The target is a PemK-like protein from the bacterium Mucilaginibacter, and the stretch modelled here may be only one domain of it: MNIRQRDIIEIAFYTGKKPEAHPAIVVSTDAIYEIEGFFCAILLSTKNIFPEFTYEVKPEMINSPRNQRTGYAVCHMVQQFYPEDVITRTGASLKTETFLKVIAKVQAVVFGIGE

The starting binder is an antibody Fv, a heavy-chain and a light-chain variable domain: VH: EVQLQQSGPELVKPGASVKMSCKASGYTFRNEFIHWVKQKPGQGLEWIGYIKLLYGDTKYNEKFKGKATLTSDKSSSTAYMELSSLTSEDSAVYYCARSRLMQYWGQGTLVTVSA VL: DIVMTQSPATLSVTPGDRVSLSCRASQSDIQVLHWYRQKSHESPRLLIKYTSFLLSGIPSRFSGSGSGSDFTLSINSVEPEDVGVYYCQNTHGFRYTFGSGTKLEIK

Predicted starting complex, target first:
């Protein structure tokens, strides 16, 4: 199925001794997925371990069919994933205005742009 | 629906080469993984390598370097495997499989090496 | 290279039995482990990815567990259609290693 920019999905991610389903925000463009068959995403964590590198995502910032919890977009850890890494498609997405702020945070912490 | 159609059975003499094909259809992105897997009669599965269809980049199981050569034709979405210097140890069913986790499989190509 | 050893090699069971198929790696920190089943005269089918996540259409009687070097596929009530050879697979660094296989058969 299609993976689209701003989607919130659950991916298989190694956070300890075994893979777990973990929420993530798709940051890559749809064109990357259509050509390469992978996408890039950042994690949504419930723990704010590195506050200098995170963006707080509140429930009102999410278009969701279900209630959402506050999370922290881990903006310094952009990772590549394949569709087989997706465990759950939640139907949720980050609202566009929030997504742009998340991307600005990625630009600042990864590339030093806009500081 | 994704489908993989493999070429028909081959009866070949020792010392010869054989080239088989795997045509992929129904997938949504261009640079897909096509894996090749060997299964000798009554035995287990052995990964040979993969090719990615758009750019033709490959990775081989070290055991099969020099034995198997993987190529592709991106215009026809077809992967090829050539086996060289055939011996009776090469008699097997050869499967192609699509996606990073080999979720979709072809029907197999039987290769029989006989004097 | 990683060697994936499955035990038992053959398991004969009665329908309704709870069964466990073992997969042991030669290395102790395996992070990526999947399970396939191959029925007689058929291509393999992916059942479980990332140790414990069932693919769509796989019955809930199947489950997977384990970590480190020891992994298990369990069937809580075997059905006749579950016969076949089960393979574990490691996919570390885009290197793919199948286990030795366990044949599940009905008595």
């Amino acid at each position: 199925m299609n993976i689209r920019q701003r989607d919130i999905i659950e991916i298989a991610f190694y956070t300890g001794k075994k893979p777990e389903a973990h929420p993530a925000i798709v940051v890559s463009t749809d064109a990357i997925y259509e050509i390469e068959g992978f996408f890039c995403a950042i994690l949504l964590s419930t723990k704010n371990i590195f506050p200098e590198f995170t963006y707080e995502v509140k429930p009102e910032m999410i278009n969701s069919p279900r209630n959402q919890r506050t999370g922290y977009a881990v903006c310094h850890m952009v990772q590549q994933f394949y569709p087989e890494d997706v465990i759950t498609r939640t139907g949720a997405s980050l609202k566009t205005e929030t997504f742009l702020k998340v991307i600005a945070k990625v630009q600042a912490v990864v590339f030093g742009i806009g500081e | 629906e994704v489908q993989l159609q493999q070429s028909g059975p081959e009866l070949v003499k020792p010392g010869a080469s054989v080239k088989m094909s795997c045509k992929a259809s129904g997938y949504t992105f261009r640079n897909e993984f096509i894996h090749w897997v060997k299964q000798k009669p009554g035995q287990g599965l052995e990964w040979i390598g993969y090719i990615k269809l758009l750019y033709g980049d490959t990775k081989y199981n070290e055991k099969f370097k020099g034995k198997a050569t993987l190529t592709s034709d991106k215009s026809s979405s077809t992967a090829y495997m050539e086996l060289s210097s055939l011996t009776s140890e090469d008699s097997a069913v050869y499967y192609c499989a699509r996606s990073r986790l080999m979720q979709y499989w072809g029907q197999g190509t039987l290769v029989t090496v006989s004097a | 290279d990683i060697v994936m050893t499955q035990s038992p090699a053959t398991l004969s069971v009665t329908p309704g039995d709870r069964v466990s198929l073992s997969c042991r790696a030669s290395q102790s920190d395996i992070q990526v482990l999947h399970w396939y089943r191959q029925k007689s005269h058929e291509s393999p089918r992916l059942l479980i990815k990332y140790t414990s996540f069932l693919l769509s259409g796989i019955p809930s009687r199947f489950s997977g567990s384990g970590s480190g070097s020891d992994f298990t596929l369990s069937i809580n009530s075997v059905e006749p259609e579950d016969v076949g050879v089960y393979y574990c697979q490691n996919t570390h660094g885009f290197r793919y290693t199948f286990g030795s296989g366990t044949k599940l058969e009905i008595k």

PemK-family proteins are best known as toxins from bacterial toxin-antitoxin systems. Everything below is computed, not measured: the structures are models, and each verdict on binding is a prediction from how favorable the modelled interface looks. Residues are numbered sequentially along each chain shown, so they won't match the usual antibody schemes.

The site on the target has three neighboring parts. One is an acidic stretch running from Tyr33 through Glu34, Ile35 and Glu36 to Gly37 and Phe38. The second runs from Tyr82 to Ile87 and carries two more acids, Glu84 and Asp85. The third is a less charged patch made of Ala12, Tyr14, Pro19, Glu20 and Ala21. In the starting model, the first heavy-chain loop (CDR-H1) lies along the acidic stretch, the third (CDR-H3) meets Glu84 and Asp85, and the light chain covers the third patch while also reaching Asp85, Val86 and Ile87. Each step below changes the best design so far, called the parent.

The first step is p.Thr28Lys in heavy-chain CDR-H1. Adding it to the binder should make binding no different, and the parent stays as it is. The original threonine only grazes target Glu34, and the lysine makes no lasting contact at all. A positive charge near an acidic stretch sounds attractive, but it probably counts for little if the side chain doesn't settle against a partner.

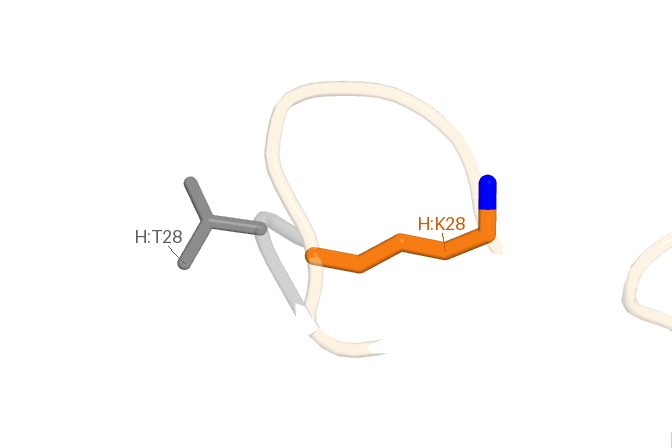
Heavy-chain p.Thr28Lys, with the old side chain in gray and the new one in orange; the target is blue in these views, but none of its residues is close enough to be drawn. The close-ups each come from a single predicted structure, whose polar contacts are dashed; the text goes by what most predictions agree on, which may be fewer bonds.

Next, the binder is altered by two replacements together: heavy-chain p.Leu101Ser in CDR-H3 and light-chain p.Tyr50Val in CDR-L2. Its grip on the target is predicted to be loosened, and the parent is kept. Light-chain Tyr50 packs against target Ala12 and Pro19 and hydrogen-bonds to Asp85; valine keeps only the packing on Pro19. Heavy-chain Ser101 still packs on target Glu84 and gains a backbone hydrogen bond to it. The lost tyrosine contacts look like the likelier cause, since valine has no polar group to offer Asp85, but the pair can't be separated here.

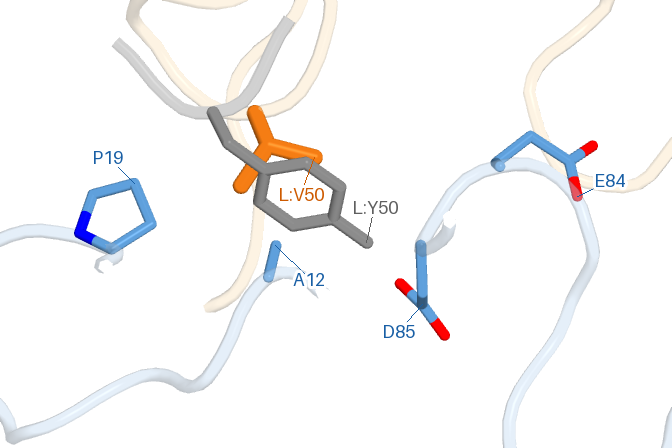
Light-chain p.Tyr50Val, with target Ala12, Pro19, Glu84 and Asp85.

Two heavy-chain replacements come next, p.Tyr55Ser in CDR-H2 and p.Ser99Pro in CDR-H3. Under this pair, binding to the target is predicted to be worse, so the parent stands. Tyr55 had a hydrogen bond to target Glu36, and Ser99 had one to target Glu84. Ser55 reaches nothing steadily, and Pro99 only brushes Glu84. Heavy-chain Arg30 gains a salt bridge with Glu36, which apparently doesn't compensate. Losing two polar links to acidic residues is a reasonable explanation, though the share of each is unknown.

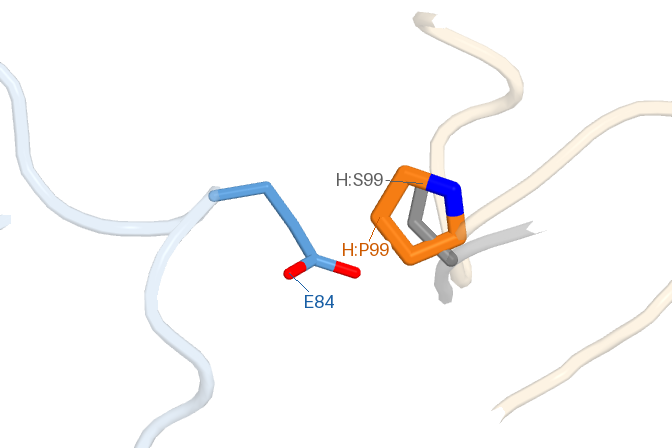
Heavy-chain p.Ser99Pro, with target Glu84.

The following step is light-chain p.Lys49Leu, at a framework position beside CDR-L2. Adding it to the binder should make binding weaker, and the parent is unchanged. The lysine side chain hydrogen-bonds to the backbone of target Glu84 and Val86. Leucine, which has no polar group on its side chain, merely skims Glu84. CDR-H1 also shifts its contacts, with some gained and some lost, but the missing lysine bonds are the most direct explanation.

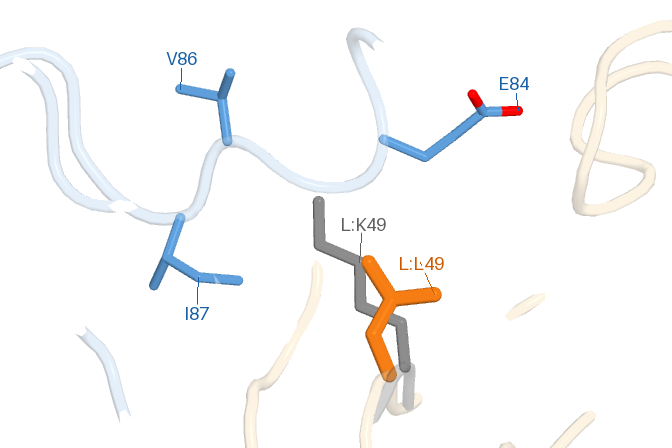
Light-chain p.Lys49Leu, with target Glu84, Val86 and Ile87.

Now the binder is altered by light-chain p.Phe53Glu in CDR-L2. Its grip on the target is predicted to be greatly loosened, and the parent remains. Phe53 packs against target Pro19, Glu20, Ala21 and Ile87, a mostly nonpolar surface. For the glutamate version the model settles on no reliable arrangement, so there are no new contacts to compare. A charged side chain is probably a poor substitute for an aromatic one here, all the more so with target Glu20 carrying the same charge.

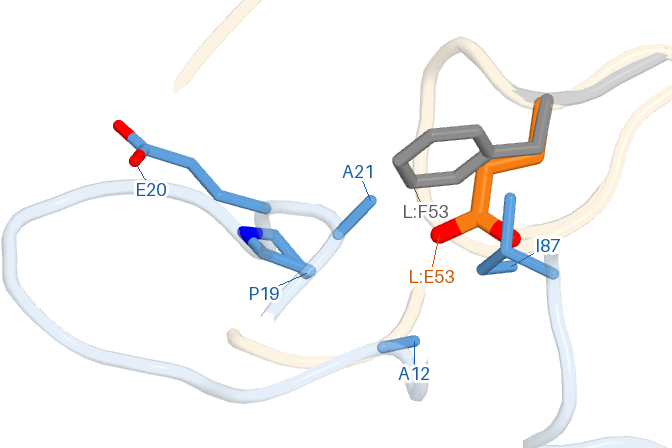
Light-chain p.Phe53Glu, laid onto the earlier design's pose, with target Ala12, Pro19, Glu20, Ala21 and Ile87.

The next step pairs heavy-chain p.Phe29Tyr in CDR-H1 with heavy-chain p.Leu54Tyr in CDR-H2. Under these replacements, binding to the target is predicted to be better, and the double change becomes the new parent. Phe29 packs on target Tyr33, Gly37 and Pro83; Tyr29 packs on Tyr33, Glu34, Glu36 and Gly37. Nearby, heavy-chain Tyr27 gains a hydrogen bond to the backbone of Glu34. Tyr54, by contrast, makes no steady contact, where Leu54 had just grazed Ile35. Tyrosine's mix of aromatic ring and hydroxyl may suit the acidic stretch at position 29, but the two replacements were not tested apart.

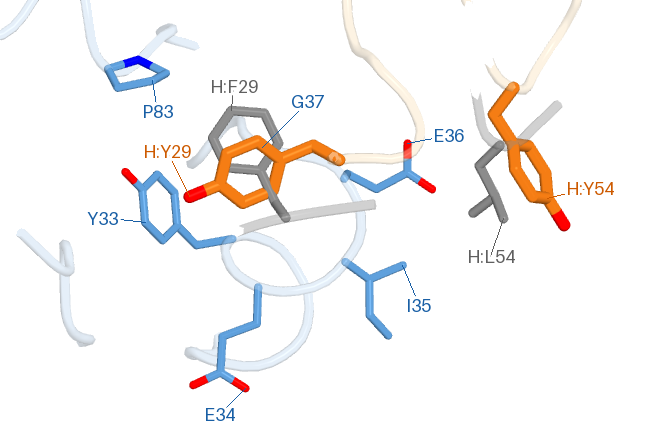
Heavy-chain p.Phe29Tyr and p.Leu54Tyr, with target Tyr33, Glu34, Ile35, Glu36, Gly37 and Pro83.

On this new parent comes heavy-chain p.Arg100Lys in CDR-H3. Adding it to the binder should make binding tighter, and it is carried forward. The contacts at the position hardly change: arginine and lysine both pack on target Tyr82, form a backbone hydrogen bond to Glu84 and make a salt bridge with Asp85. The one recorded gain is next door, where heavy-chain Leu101 adds a backbone hydrogen bond to Glu84. Both side chains are positively charged, so charge alone doesn't explain the preference.

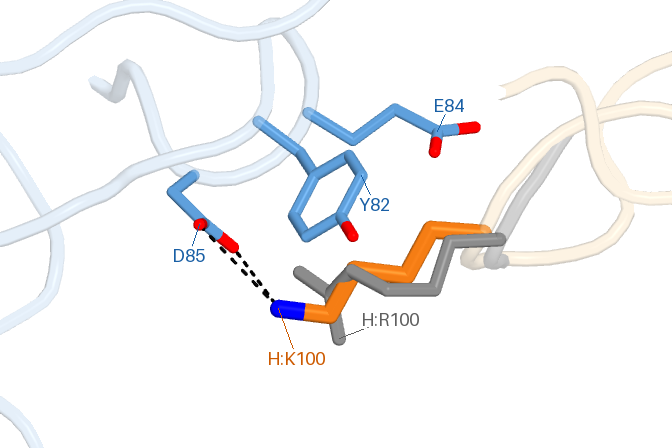
Heavy-chain p.Arg100Lys, with target Tyr82, Glu84 and Asp85.

The binder is then altered by light-chain p.Tyr50Gly, returning to CDR-L2. Its grip on the target is predicted to be greatly loosened, and the parent stays. In this parent, Tyr50 packs on target Ala12, Tyr14 and Pro19 and hydrogen-bonds to Asp85. Glycine, with no side chain to speak of, only grazes Tyr14 and Pro19. This time the position is changed alone, so the predicted loss belongs to it: the tyrosine supplies both bulk and a polar contact, and glycine supplies neither.

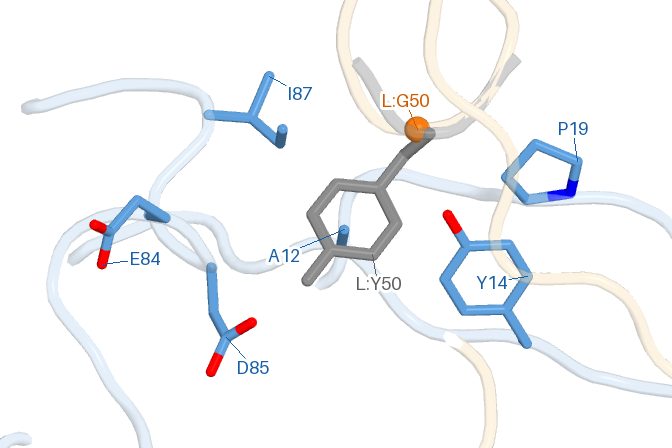
Light-chain p.Tyr50Gly, with target Ala12, Tyr14, Pro19, Glu84, Asp85 and Ile87.

The next step is heavy-chain p.Asn31Ser in CDR-H1. Under it, binding to the target is predicted to be better, and serine joins the parent. Both residues share a backbone-to-backbone hydrogen bond with target Glu36 and pack on Phe38. Asparagine also packs on Glu36, whereas serine makes an additional hydrogen bond to it. A small polar side chain seems to fit well beside this acid, although asparagine is polar too, so the advantage may be subtle.

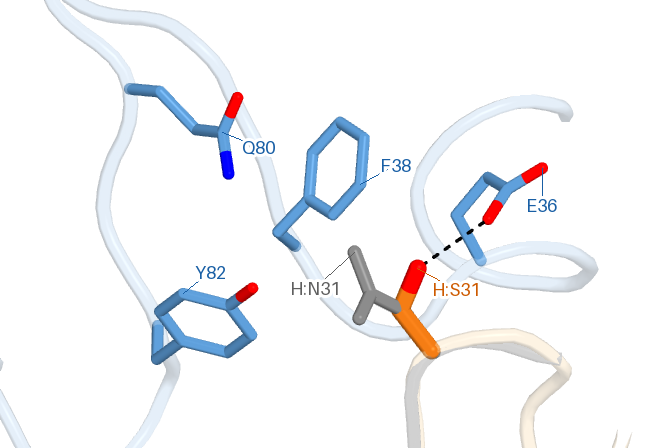
Heavy-chain p.Asn31Ser, with target Glu36, Phe38, Gln80 and Tyr82.

Heavy-chain p.Lys52Val follows, in CDR-H2. Adding it to the binder should make binding weaker, so the parent is retained. The lysine barely meets target Tyr82, and valine makes no steady contact. Elsewhere, heavy-chain Ser31 trades its hydrogen bond to Glu36 for one to that residue's backbone, and light-chain contacts with Tyr14 and Pro19 rearrange. Direct contacts explain little here; removing a positive charge near an acidic site may contribute.

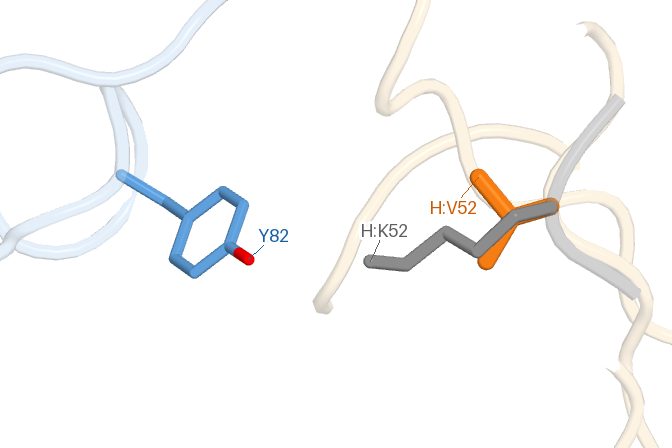
Heavy-chain p.Lys52Val, with target Tyr82.

Next, the binder is altered by light-chain p.His92Asp in CDR-L3. Its grip on the target is predicted to be kept as it was, and the parent does not change. Neither histidine nor aspartate touches the target steadily. Some light-chain packing around target Tyr14 does shift, with Gln31 gaining a contact while Ile30, Val32 and Tyr50 lose theirs, yet the overall prediction doesn't move.

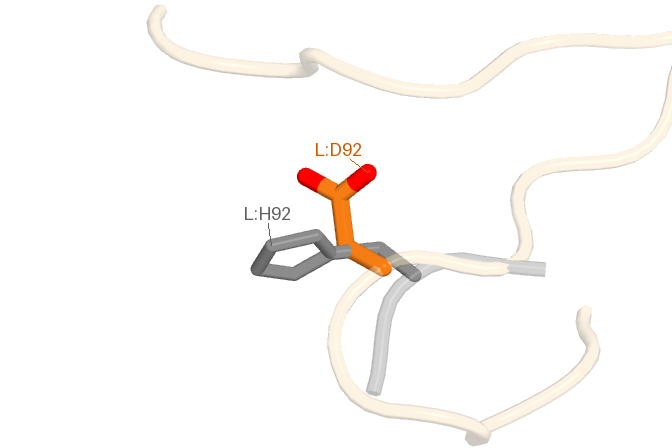
Light-chain p.His92Asp, with no target residue close enough to be drawn.

Another step in CDR-H2 is heavy-chain p.Asp57Asn. Under it, binding to the target is predicted to be unaffected, and the parent is kept. Neither side chain makes a steady contact, and no other contact changes. Removing a negative charge might be expected to help against an acidic site, but this position is probably too detached for it to matter.

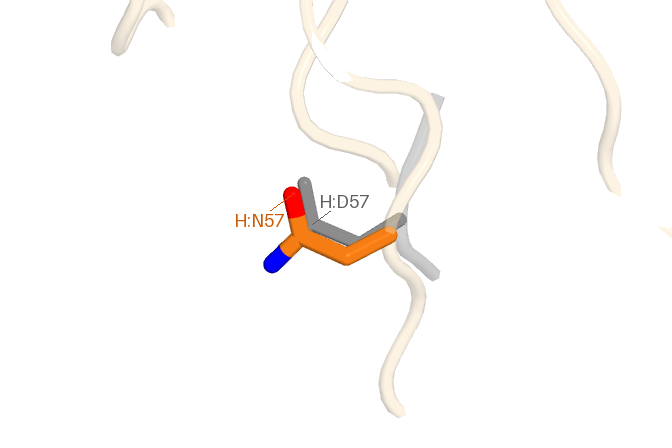
Heavy-chain p.Asp57Asn, with no target residue close enough to be drawn.

Light-chain position 49 is then revisited with p.Lys49Phe. Adding it to the binder should make binding much weaker, and the parent stays. The phenylalanine does find a partner, packing on target Ile87, but the lysine's hydrogen bonds to the backbone of Glu84 and Val86 are gone. So are the backbone hydrogen bonds from heavy-chain Lys100 and Leu101 to Glu84. As with leucine, a nonpolar side chain can't replace lysine's polar contacts, and the larger ring may also disturb its surroundings.

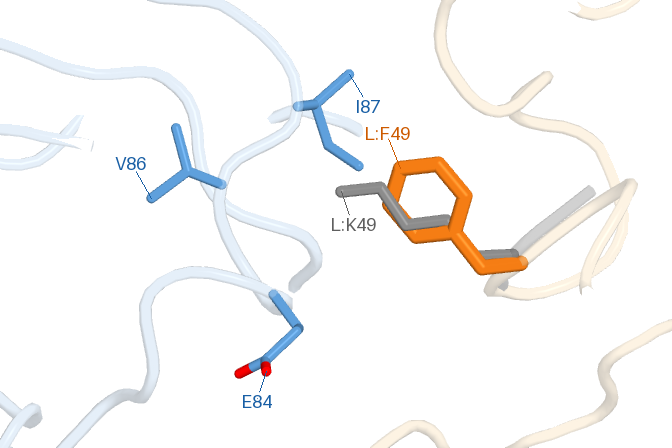
Light-chain p.Lys49Phe, with target Glu84, Val86 and Ile87.

Two heavy-chain CDR-H3 replacements arrive together, p.Ser99Ile and p.Leu101Pro. The binder's grip on the target is thereby loosened by a wide margin, according to the prediction, and the parent is kept. Ser99 loses its hydrogen bond to target Glu84, since isoleucine has no polar group to offer. Pro101 still packs on Glu84 but lacks leucine's backbone hydrogen bond. The salt bridge between heavy-chain Lys100 and target Asp85 disappears as well. Lost polar contacts probably explain the drop, but not which replacement does more harm.

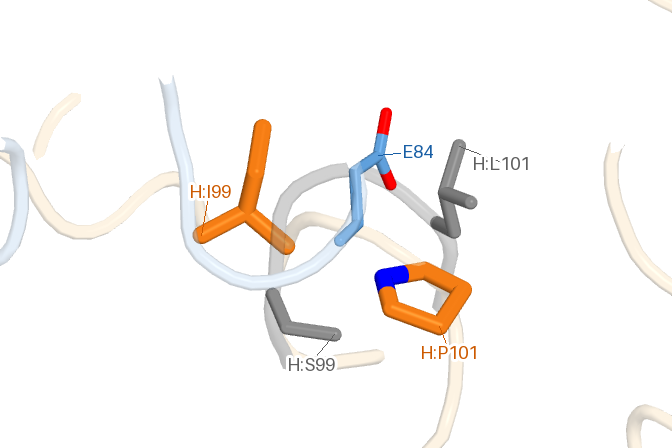
Heavy-chain p.Leu101Pro and p.Ser99Ile, with target Glu84.

The next replacement is heavy-chain p.Tyr29Leu in CDR-H1. Under it, binding to the target is predicted to be worse, and the parent stands. Tyr29 packs on target Glu34, Glu36 and Gly37, while leucine keeps only Gly37. Leucine is smaller and has neither ring nor hydroxyl, which probably suits the two acids less well.

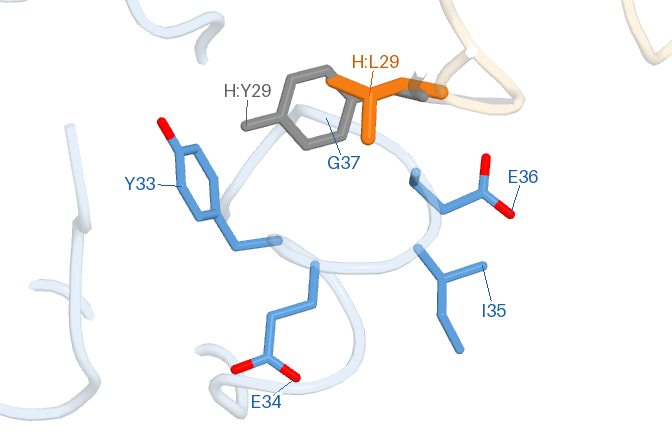
Heavy-chain p.Tyr29Leu, with target Tyr33, Glu34, Ile35, Glu36 and Gly37.

That completes the series. The best design is the parent as it now stands, with heavy-chain p.Phe29Tyr, p.Leu54Tyr, p.Arg100Lys and p.Asn31Ser. It is predicted to bind far better than the start, though whether it binds in reality is unknown. Its sequence is: VH: EVQLQQSGPELVKPGASVKMSCKASGYTYRSEFIHWVKQKPGQGLEWIGYIKLYYGDTKYNEKFKGKATLTSDKSSSTAYMELSSLTSEDSAVYYCARSKLMQYWGQGTLVTVSA VL: DIVMTQSPATLSVTPGDRVSLSCRASQSDIQVLHWYRQKSHESPRLLIKYTSFLLSGIPSRFSGSGSGSDFTLSINSVEPEDVGVYYCQNTHGFRYTFGSGTKLEIK

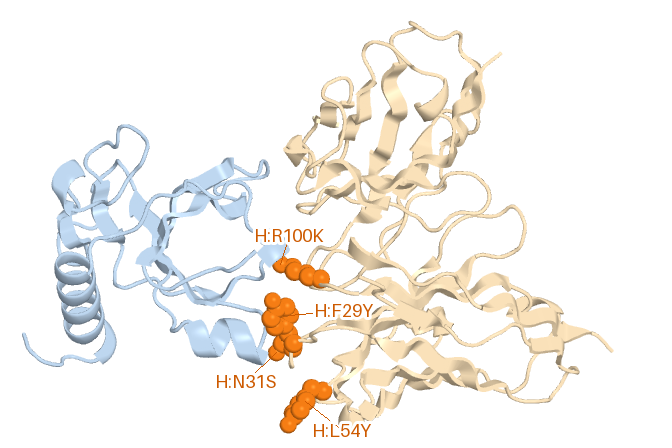
The whole final complex, with the target in pale blue, the binder in pale orange and the side chains that differ from the start as orange spheres.

What does this target want from a binder? Along its acidic stretch, the predictions favor tyrosine at heavy-chain position 29, clearly over leucine; its edge over phenylalanine is less certain, because that change came with another. They favor a small polar serine at 31, and probably tyrosine at 55, which was tested only in a pair.

Around target Glu84 and Asp85, they favor a positive charge at heavy-chain 100, with lysine ahead of arginine. Serine at 99 and leucine at 101 look worth keeping, though every change there came in a pair. Light-chain Lys49 should stay, as both nonpolar substitutes were predicted to weaken binding.

On the less charged patch, the light chain needs full-sized aromatic residues: tyrosine at 50, which also reaches Asp85, and phenylalanine at 53. Avoid glycine at 50 and a negative charge at 53. Heavy-chain Lys52 also seems worth keeping, even though its contacts don't show why.

Heavy-chain 28 and 57 and light-chain 92 tolerated the single replacement tried at each, so they offer freedom more than gain. The value of tyrosine at heavy-chain 54 remains unresolved.